A nanobody against a Paenibacillus DinB-like protein

The surface this nanobody covers is mostly helical, with short strands and loops alongside, and it mixes hydrophobic side chains with arginines and histidines. It belongs to a DinB-like domain-containing protein from an unclassified Paenibacillus. All the complexes here are computed models, and all the binding outcomes are predictions drawn from them, not measurements.

The target sequence, possibly one domain of the protein: MMQSLTEETGDRKYSPGKWSIKEVLGHVADTERIMAYRMLCIARGDRTPLPGYDENEYMAGASFAASGLSDILKDYSAVRCSTLTLLRGIMEEAWLRTGTANNGLISARALAAIIAGHERHHIHIIQERYLSIV

The starting nanobody: QVQLQESGGGSVQAGGSLRLSCVASGSISNLDVVDWYRQAPGKQRELVAGITGDSNTAYGDFVKGRFTISRDNAKNTVYLQMDSLKPEDTAVYYCAAIAFSGSSGYRSYWGHGTQVTVSS

A model of the two together, with the target as the first chain:
């Protein structure tokens, strides 16, 4: 679990030029906020085209390396809580609505799946590459 | 890079059946979300059916139990079984997937489409 991470481990990188664990966790939280915003708009029937974003620009602007791991984890948890309450309020028919994000057609349900899959992917990488047992 | 390839389209008489396949290939580690869309001439592209990595399914209202979406994770393939086809089902069918490619993230991918023609 992420709660077992320490400040020392949070600064770990598995290769030069790769993000630290803190930066990966911050990126996951940033992405969840953006996908949840897209999900909200589309589920509400707002058909305004939604822009893309550049994750590297967000990383550069965020300075996660200078933040404490505990603060990053607090934000991570708050974002997830917000996402979960949004999910509970979306009606069956609203999940099937579609809109345009980053110039691509996507449904509200697909955005919920992206949030879960994106986290699963990065947790797997942290476990396999940053915290390797072997 | 990830590629999606649809197959199984063709011509069939009303009341017939077709099975569409969407196969993901390339640098892919999993196929988390797959949706089938269709677009008839002069119409907007519309969601037909979707399936998640944990096999949750959703169907557009016009399907009315005639279509079944399923997945074979070992083959990175998603199927759309289309039964009791009607001329109104005539369209180009596209698969769209959220899939992981490389270490850099999840991306949305689209196939090139497969034509389904249902004659009366």
């Amino acid at each position: 679990m992420m709660q077992s991470l320490t400040e020392e481990t949070g600064d770990r990188k598995y290769s030069p030029g790769k993000w630290s664990i803190k930066e990966v966790l911050g990126h996951v939280a940033d992405t969840e906020r953006i996908m949840a915003y897209r999900m909200l708009c589309i589920a509400r029937g707002d058909r305004t085209p939604l822009p893309g974003y550049d994750e590297n620009e967000y990383m550069a602007g965020a300075s996660f390396a200078a933040s404490g791991l505990s603060d990053i984890l607090k934000d991570y948890s708050a974002v997830r809580c917000s996402t979960l309450t949004l999910l509970r309020g979306i009606m069956e028919e609203a999940w099937l609505r579609t809109g345009t994000a980053n110039n691509g057609l996507i449904s509200a349900r697909a955005l919920a799946a992206i949030i879960a899959g994106h986290e699963r992917h990065h947790i797997h990488i942290i476990q396999e590459r940053y915290l390797s047992i072997v | 890079q990830v590629q999606l390839q649809e197959s199984g389209g063709g011509s069939v008489q009303a009341g017939g059946s077709l099975r569409l396949s969407c196969v993901a290939s390339g640098s892919i580690s999993n196929l988390d979300v797959v949706d089938w869309y269709r677009q008839a001439p002069g119409k907007q592209r519309e969601l037909v059916a979707g399936i998640t990595g944990d096999s949750n399914t959703a169907y557009g209202d016009f399907v009315k139990g005639r279509f079944t979406i399923s997945r074979d994770n070992a083959k990175n393939t998603v199927y759309l079984q289309m039964d009791s086809l009607k001329p109104e089902d005539t369209a180009v069918y596209y698969c769209a997937a959220i899939a992981f490619s490389g270490s850099s993230g999840y991306r949305s991918y689209w196939g090139h489409g497969t034509q389904v023609t249902v004659s009366s």

Numbering runs sequentially along each chain, not by an antibody scheme. At the outset, the binder's framework residues Y37, R45 and W110 gather around target L105, and its L47 lies on target L96. In CDR1, D32 and D35 form salt bridges with target R120 and R109 respectively. CDR3 sets I98, F100 and Y106 along the target helix from I114 to H121.

The first variant combines T52→I in CDR2 with G102→R in CDR3, and the predicted effect is positive. Where the threonine only grazes target R109, isoleucine packs against both R109 and A113. At binder position 102, a marginal contact with target H121 gives way to no stable contact. The added hydrophobic packing is a plausible explanation, though this pair cannot separate the two mutations. Both enter the parent sequence, the best design so far.

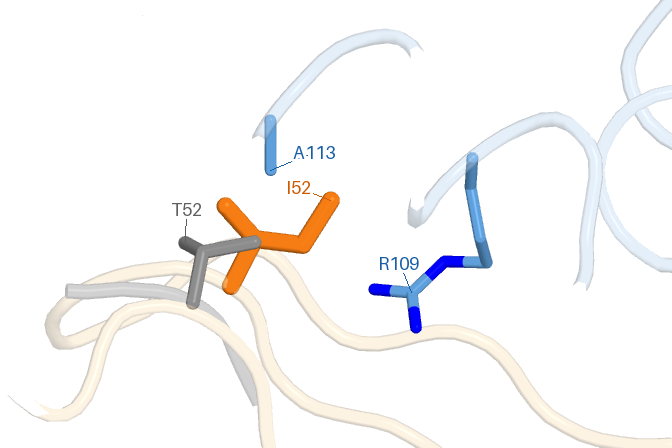
T52→I beside target R109 and A113, with the old side chain gray, the new one orange and target residues blue. Here and below, any dashes link polar atoms that lie close in one sampled model; the description keeps to bonds found in a majority of the models.

I52→E, at the same CDR2 position, is predicted to be damaging. One might expect glutamate to pair with target R109, but it only skims R109 and A113, giving up the isoleucine's packing. This spot seems to reward nonpolar surface more than charge, and I52 stays.

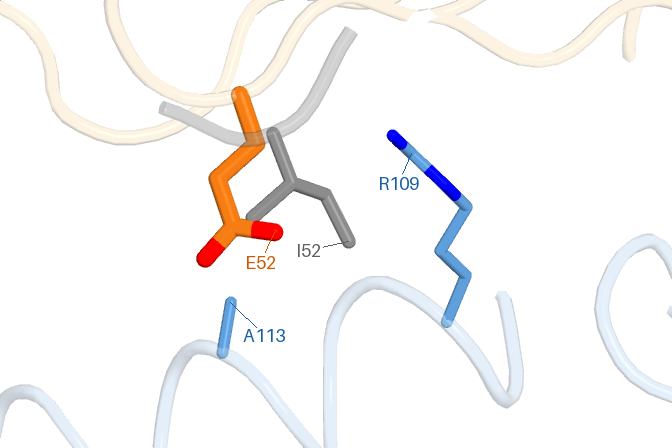
I52→E with target R109 and A113.

Further along CDR2, A58→Y has a strongly negative predicted effect. The alanine sits against target L96 and R109, whereas the tyrosine variant cannot be placed reliably on the target. A ring may simply be too large for a space that suits a methyl group. The alanine is kept.

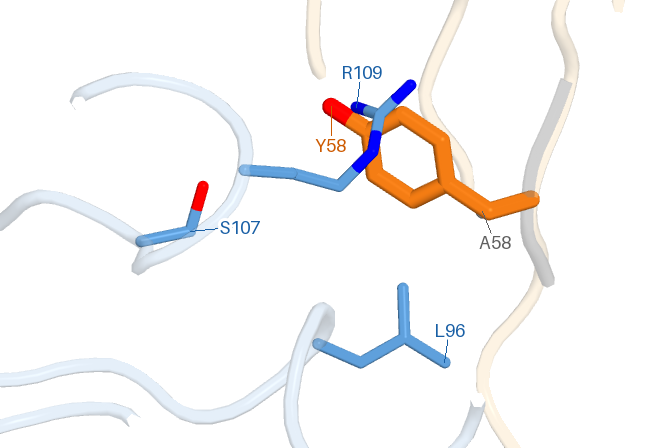
A58→Y laid onto the parent's pose, near target L96, S107 and R109.

Y106→A in CDR3 is predicted to be severely damaging. In the parent, the tyrosine lies over target G117 and H118 and hydrogen-bonds to the G117 backbone. With alanine, no convincing complex emerges. A helical glycine leaves room for a ring to approach closely, and alanine presumably cannot cover that surface. Y106 remains.

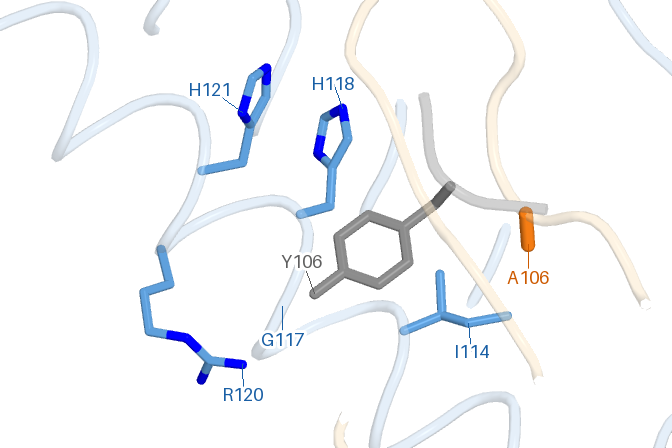
Y106→A superimposed on the parent's pose, with target I114, G117, H118, R120 and H121.

For A99→S, also in CDR3, the predicted effect is positive. Neither residue holds a contact with the target, so the contacts do not explain the gain. The hydroxyl might influence the loop's shape, but that is conjecture. S99 joins the parent sequence.

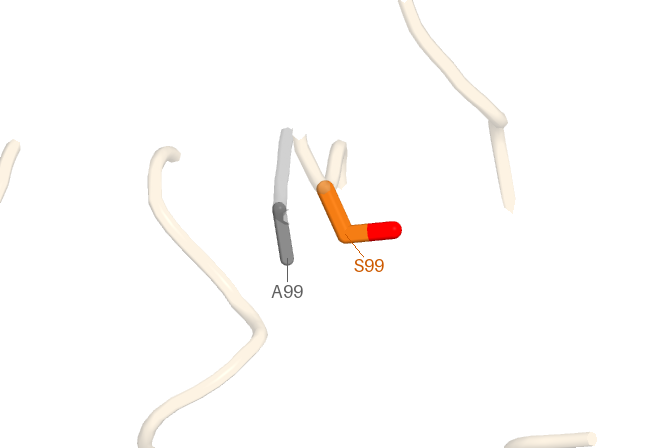
A99→S, with no target residue near enough to draw.

R102→G returns this CDR3 position to its original residue and is predicted to be advantageous. The arginine only brushes target H118, H121 and H122, and glycine has no lasting contact. Nearby, however, binder S104 now packs against target Y53 and makes backbone hydrogen bonds with it. Glycine's flexibility may let CDR3 settle against that target loop. The reversion is carried forward.

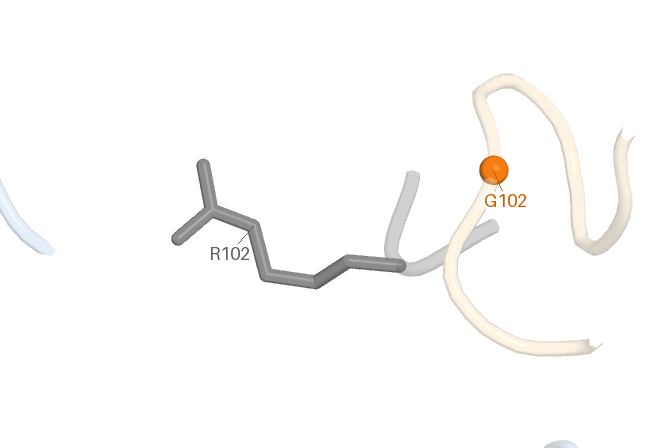
R102→G with the old binder laid onto the new pose and no target residue close enough to show.

Together, D35→L in CDR1 and S104→R in CDR3 have a strongly negative predicted effect. By now binder D35 is only in glancing contact with target S107 and R109, while S104 hydrogen-bonds to target Y53 and E55. The variant has no dependable pose. A long arginine could disrupt the serine's close fit, but the leucine may contribute too. Neither is adopted.

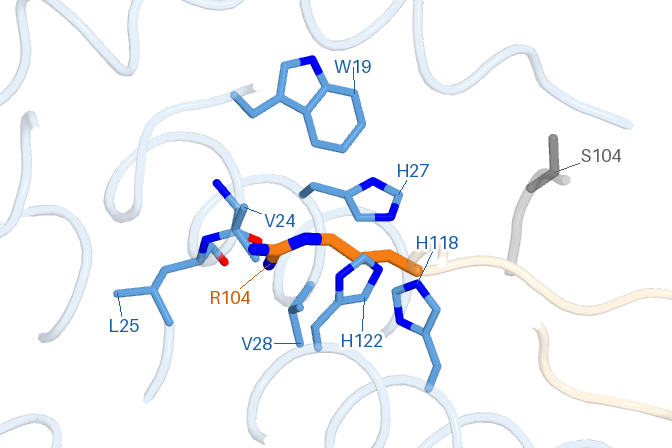
S104→R laid onto the parent's pose, among target W19, V24, L25, H27, V28, H118 and H122.

Y59→L in CDR2 is predicted to be tolerated, with essentially no change. Either side chain just reaches target L96, which suggests that the interface asks little of this position. The parent sequence keeps its tyrosine.

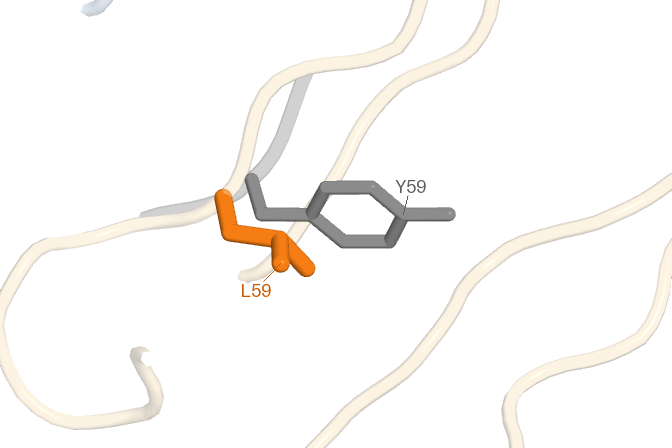
Y59→L, with no target residue within drawing distance.

Pairing D35→E in CDR1 with Y106→H in CDR3 is predicted to be damaging. In the current parent, binder Y106 has different partners than before, packing against target M35, I106 and I114 and hydrogen-bonding to R38. Histidine retains only I114, and binder S104 loses its hold on target Y53. These losses seem to outweigh a new hydrogen bond from E35 to target S107 and the packing of binder V33 on target A110. Both mutations are dropped.

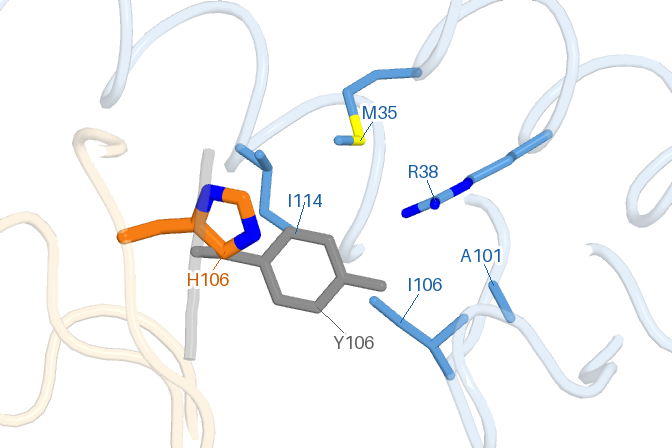
Y106→H among target M35, R38, A101, I106 and I114.

With V33→A in CDR1 and I52→T in CDR2, the predicted effect is strongly negative. Alanine loses the valine's light touch on target A110 and A113, and threonine trades packing on target R109 and A113 for a faint contact with A113. CDR3 shifts as well: F100 moves from target A113 and I114 to H118 and H121, and S104 loses a backbone hydrogen bond to target Y53. Trimming both side chains may unseat the binder on the helix. The parent sequence stands.

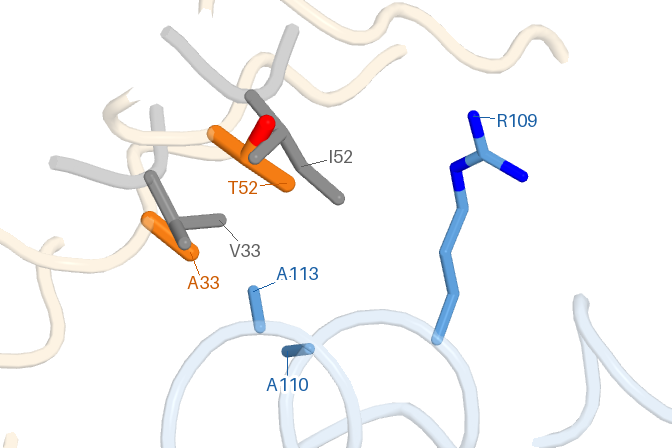
V33→A and I52→T facing target R109, A110 and A113.

The CDR3 pair S103→G and Y106→L is predicted to be highly damaging. Glycine exchanges a slight contact with target E55 for a backbone hydrogen bond to target H121, while leucine keeps only target I114 of the tyrosine's partners. Binder I98 comes off target I106, F100 leaves target A113, and S104 loses a backbone hydrogen bond to target Y53. Leucine's shorter reach and missing hydroxyl could account for this, as could a looser loop. Neither mutation is retained.

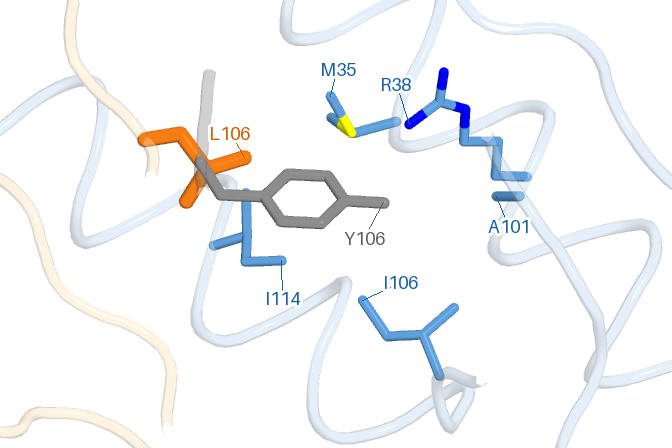
Y106→L with target M35, R38, A101, I106 and I114.

S101→H in CDR3 has a roughly neutral predicted effect. The serine rests against target H121, and histidine finds no consistent partner, so that contact appears dispensable. The parent sequence is unchanged.

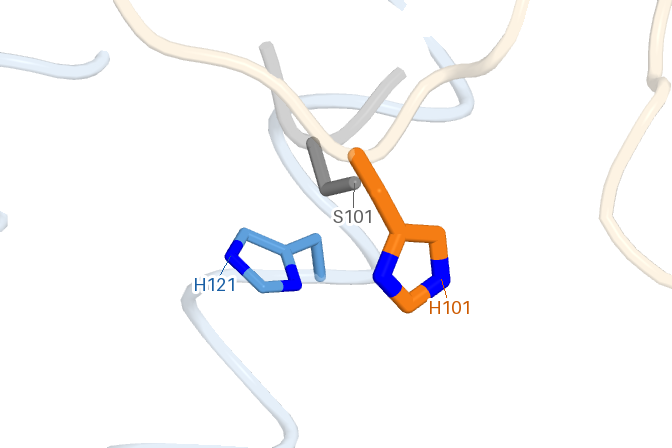
S101→H near target H121.

G50→E in CDR2, made alongside S101→I in CDR3, is predicted to be advantageous. Glycine hardly reaches target R109, but glutamate packs along it, forms a salt bridge with it and hydrogen-bonds to target S107. Binder V33 and A58 also gain packing on target A110 and L96 respectively. Isoleucine touches target H121 less than serine does, so the glutamate is the likelier contributor, although it is not introduced alone. Both mutations pass into the parent sequence.

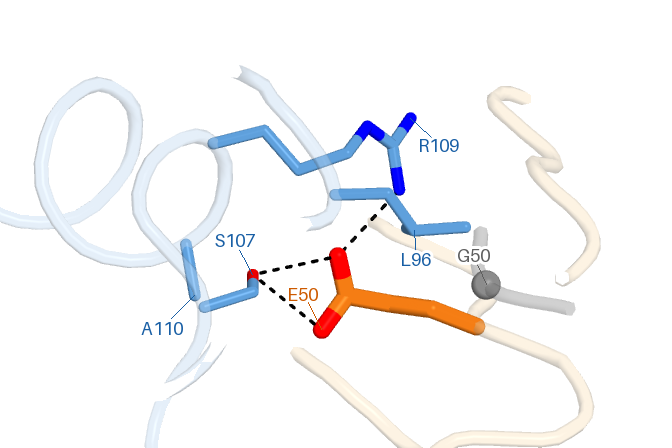
G50→E beside target L96, S107, R109 and A110.

The predicted effect of E50→P in CDR2 is negative. Proline packs against target L96 and R109 but supplies neither the salt bridge nor the hydrogen bond. Binder V33 and A58 lose their recently gained packing, and a new hydrogen bond from binder Q44 to target R47 evidently does not compensate. This supports a role for the polar contacts of E50, which stays.

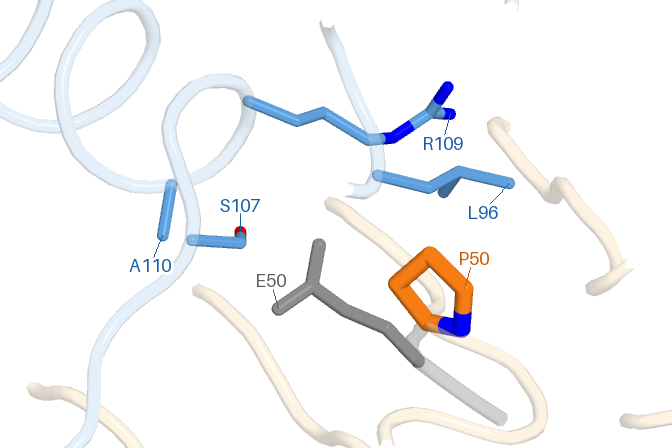
E50→P with target L96, S107, R109 and A110.

E50→W is predicted to be severely damaging. The carboxylate that engages target S107 and R109 is gone, and the model finds no trustworthy placement for the binder. The bulky indole probably crowds the site as well. Glutamate is retained.

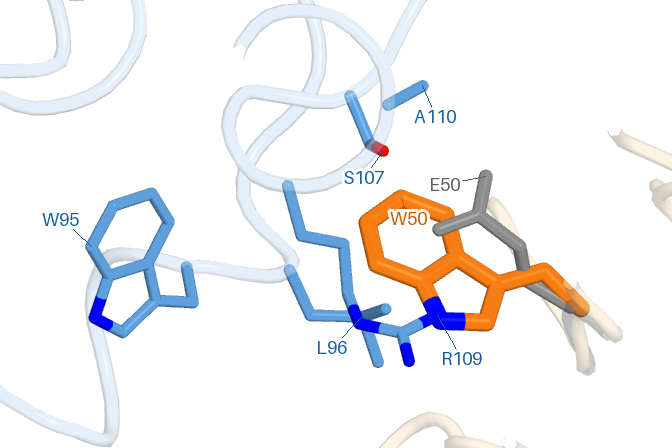
E50→W laid onto the parent's pose, near target W95, L96, S107, R109 and A110.

The best design overall carries G50→E, T52→I, A99→S and S101→I. It is predicted to be far better than the starting nanobody, and its interface is modeled with confidence.

Its sequence: QVQLQESGGGSVQAGGSLRLSCVASGSISNLDVVDWYRQAPGKQRELVAEIIGDSNTAYGDFVKGRFTISRDNAKNTVYLQMDSLKPEDTAVYYCAAISFIGSSGYRSYWGHGTQVTVSS

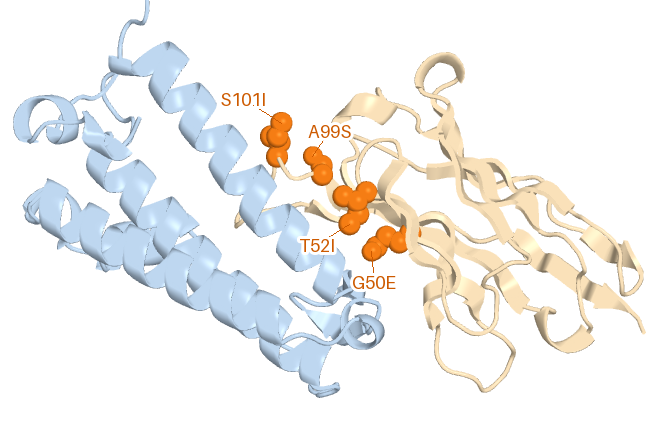
The whole final complex, with the target pale blue, the binder pale orange and side chains that differ from the start as orange spheres.

Against this target, the predictions favor a CDR2 built around target R109: glutamate at binder position 50 to pair with it and reach target S107, a hydrophobic isoleucine at 52, and a small residue at 58, with binder N56 adding hydrogen bonds. In CDR3 they favor tyrosine at 106, whose ring covers target M35, I106 and I114 while it hydrogen-bonds to R38. The binder's hydrophobic I98 and F100 share target I114, and its small, polar S104 meets the target loop at Y53. Serine at 99 and glycine at 102 seem to help indirectly. The framework's Y37, R45, W110 and L47 cover target L105 and L96 in both the starting and final models, though none is tested by mutation.

Binder positions 59 and 101 look permissive. The predictions argue against large aromatics at 50 or 58, proline at 50, glutamate at 52 and arginine at 102. They also disfavor every variant that replaces Y106 or S104, although only Y106→A tests such a change alone.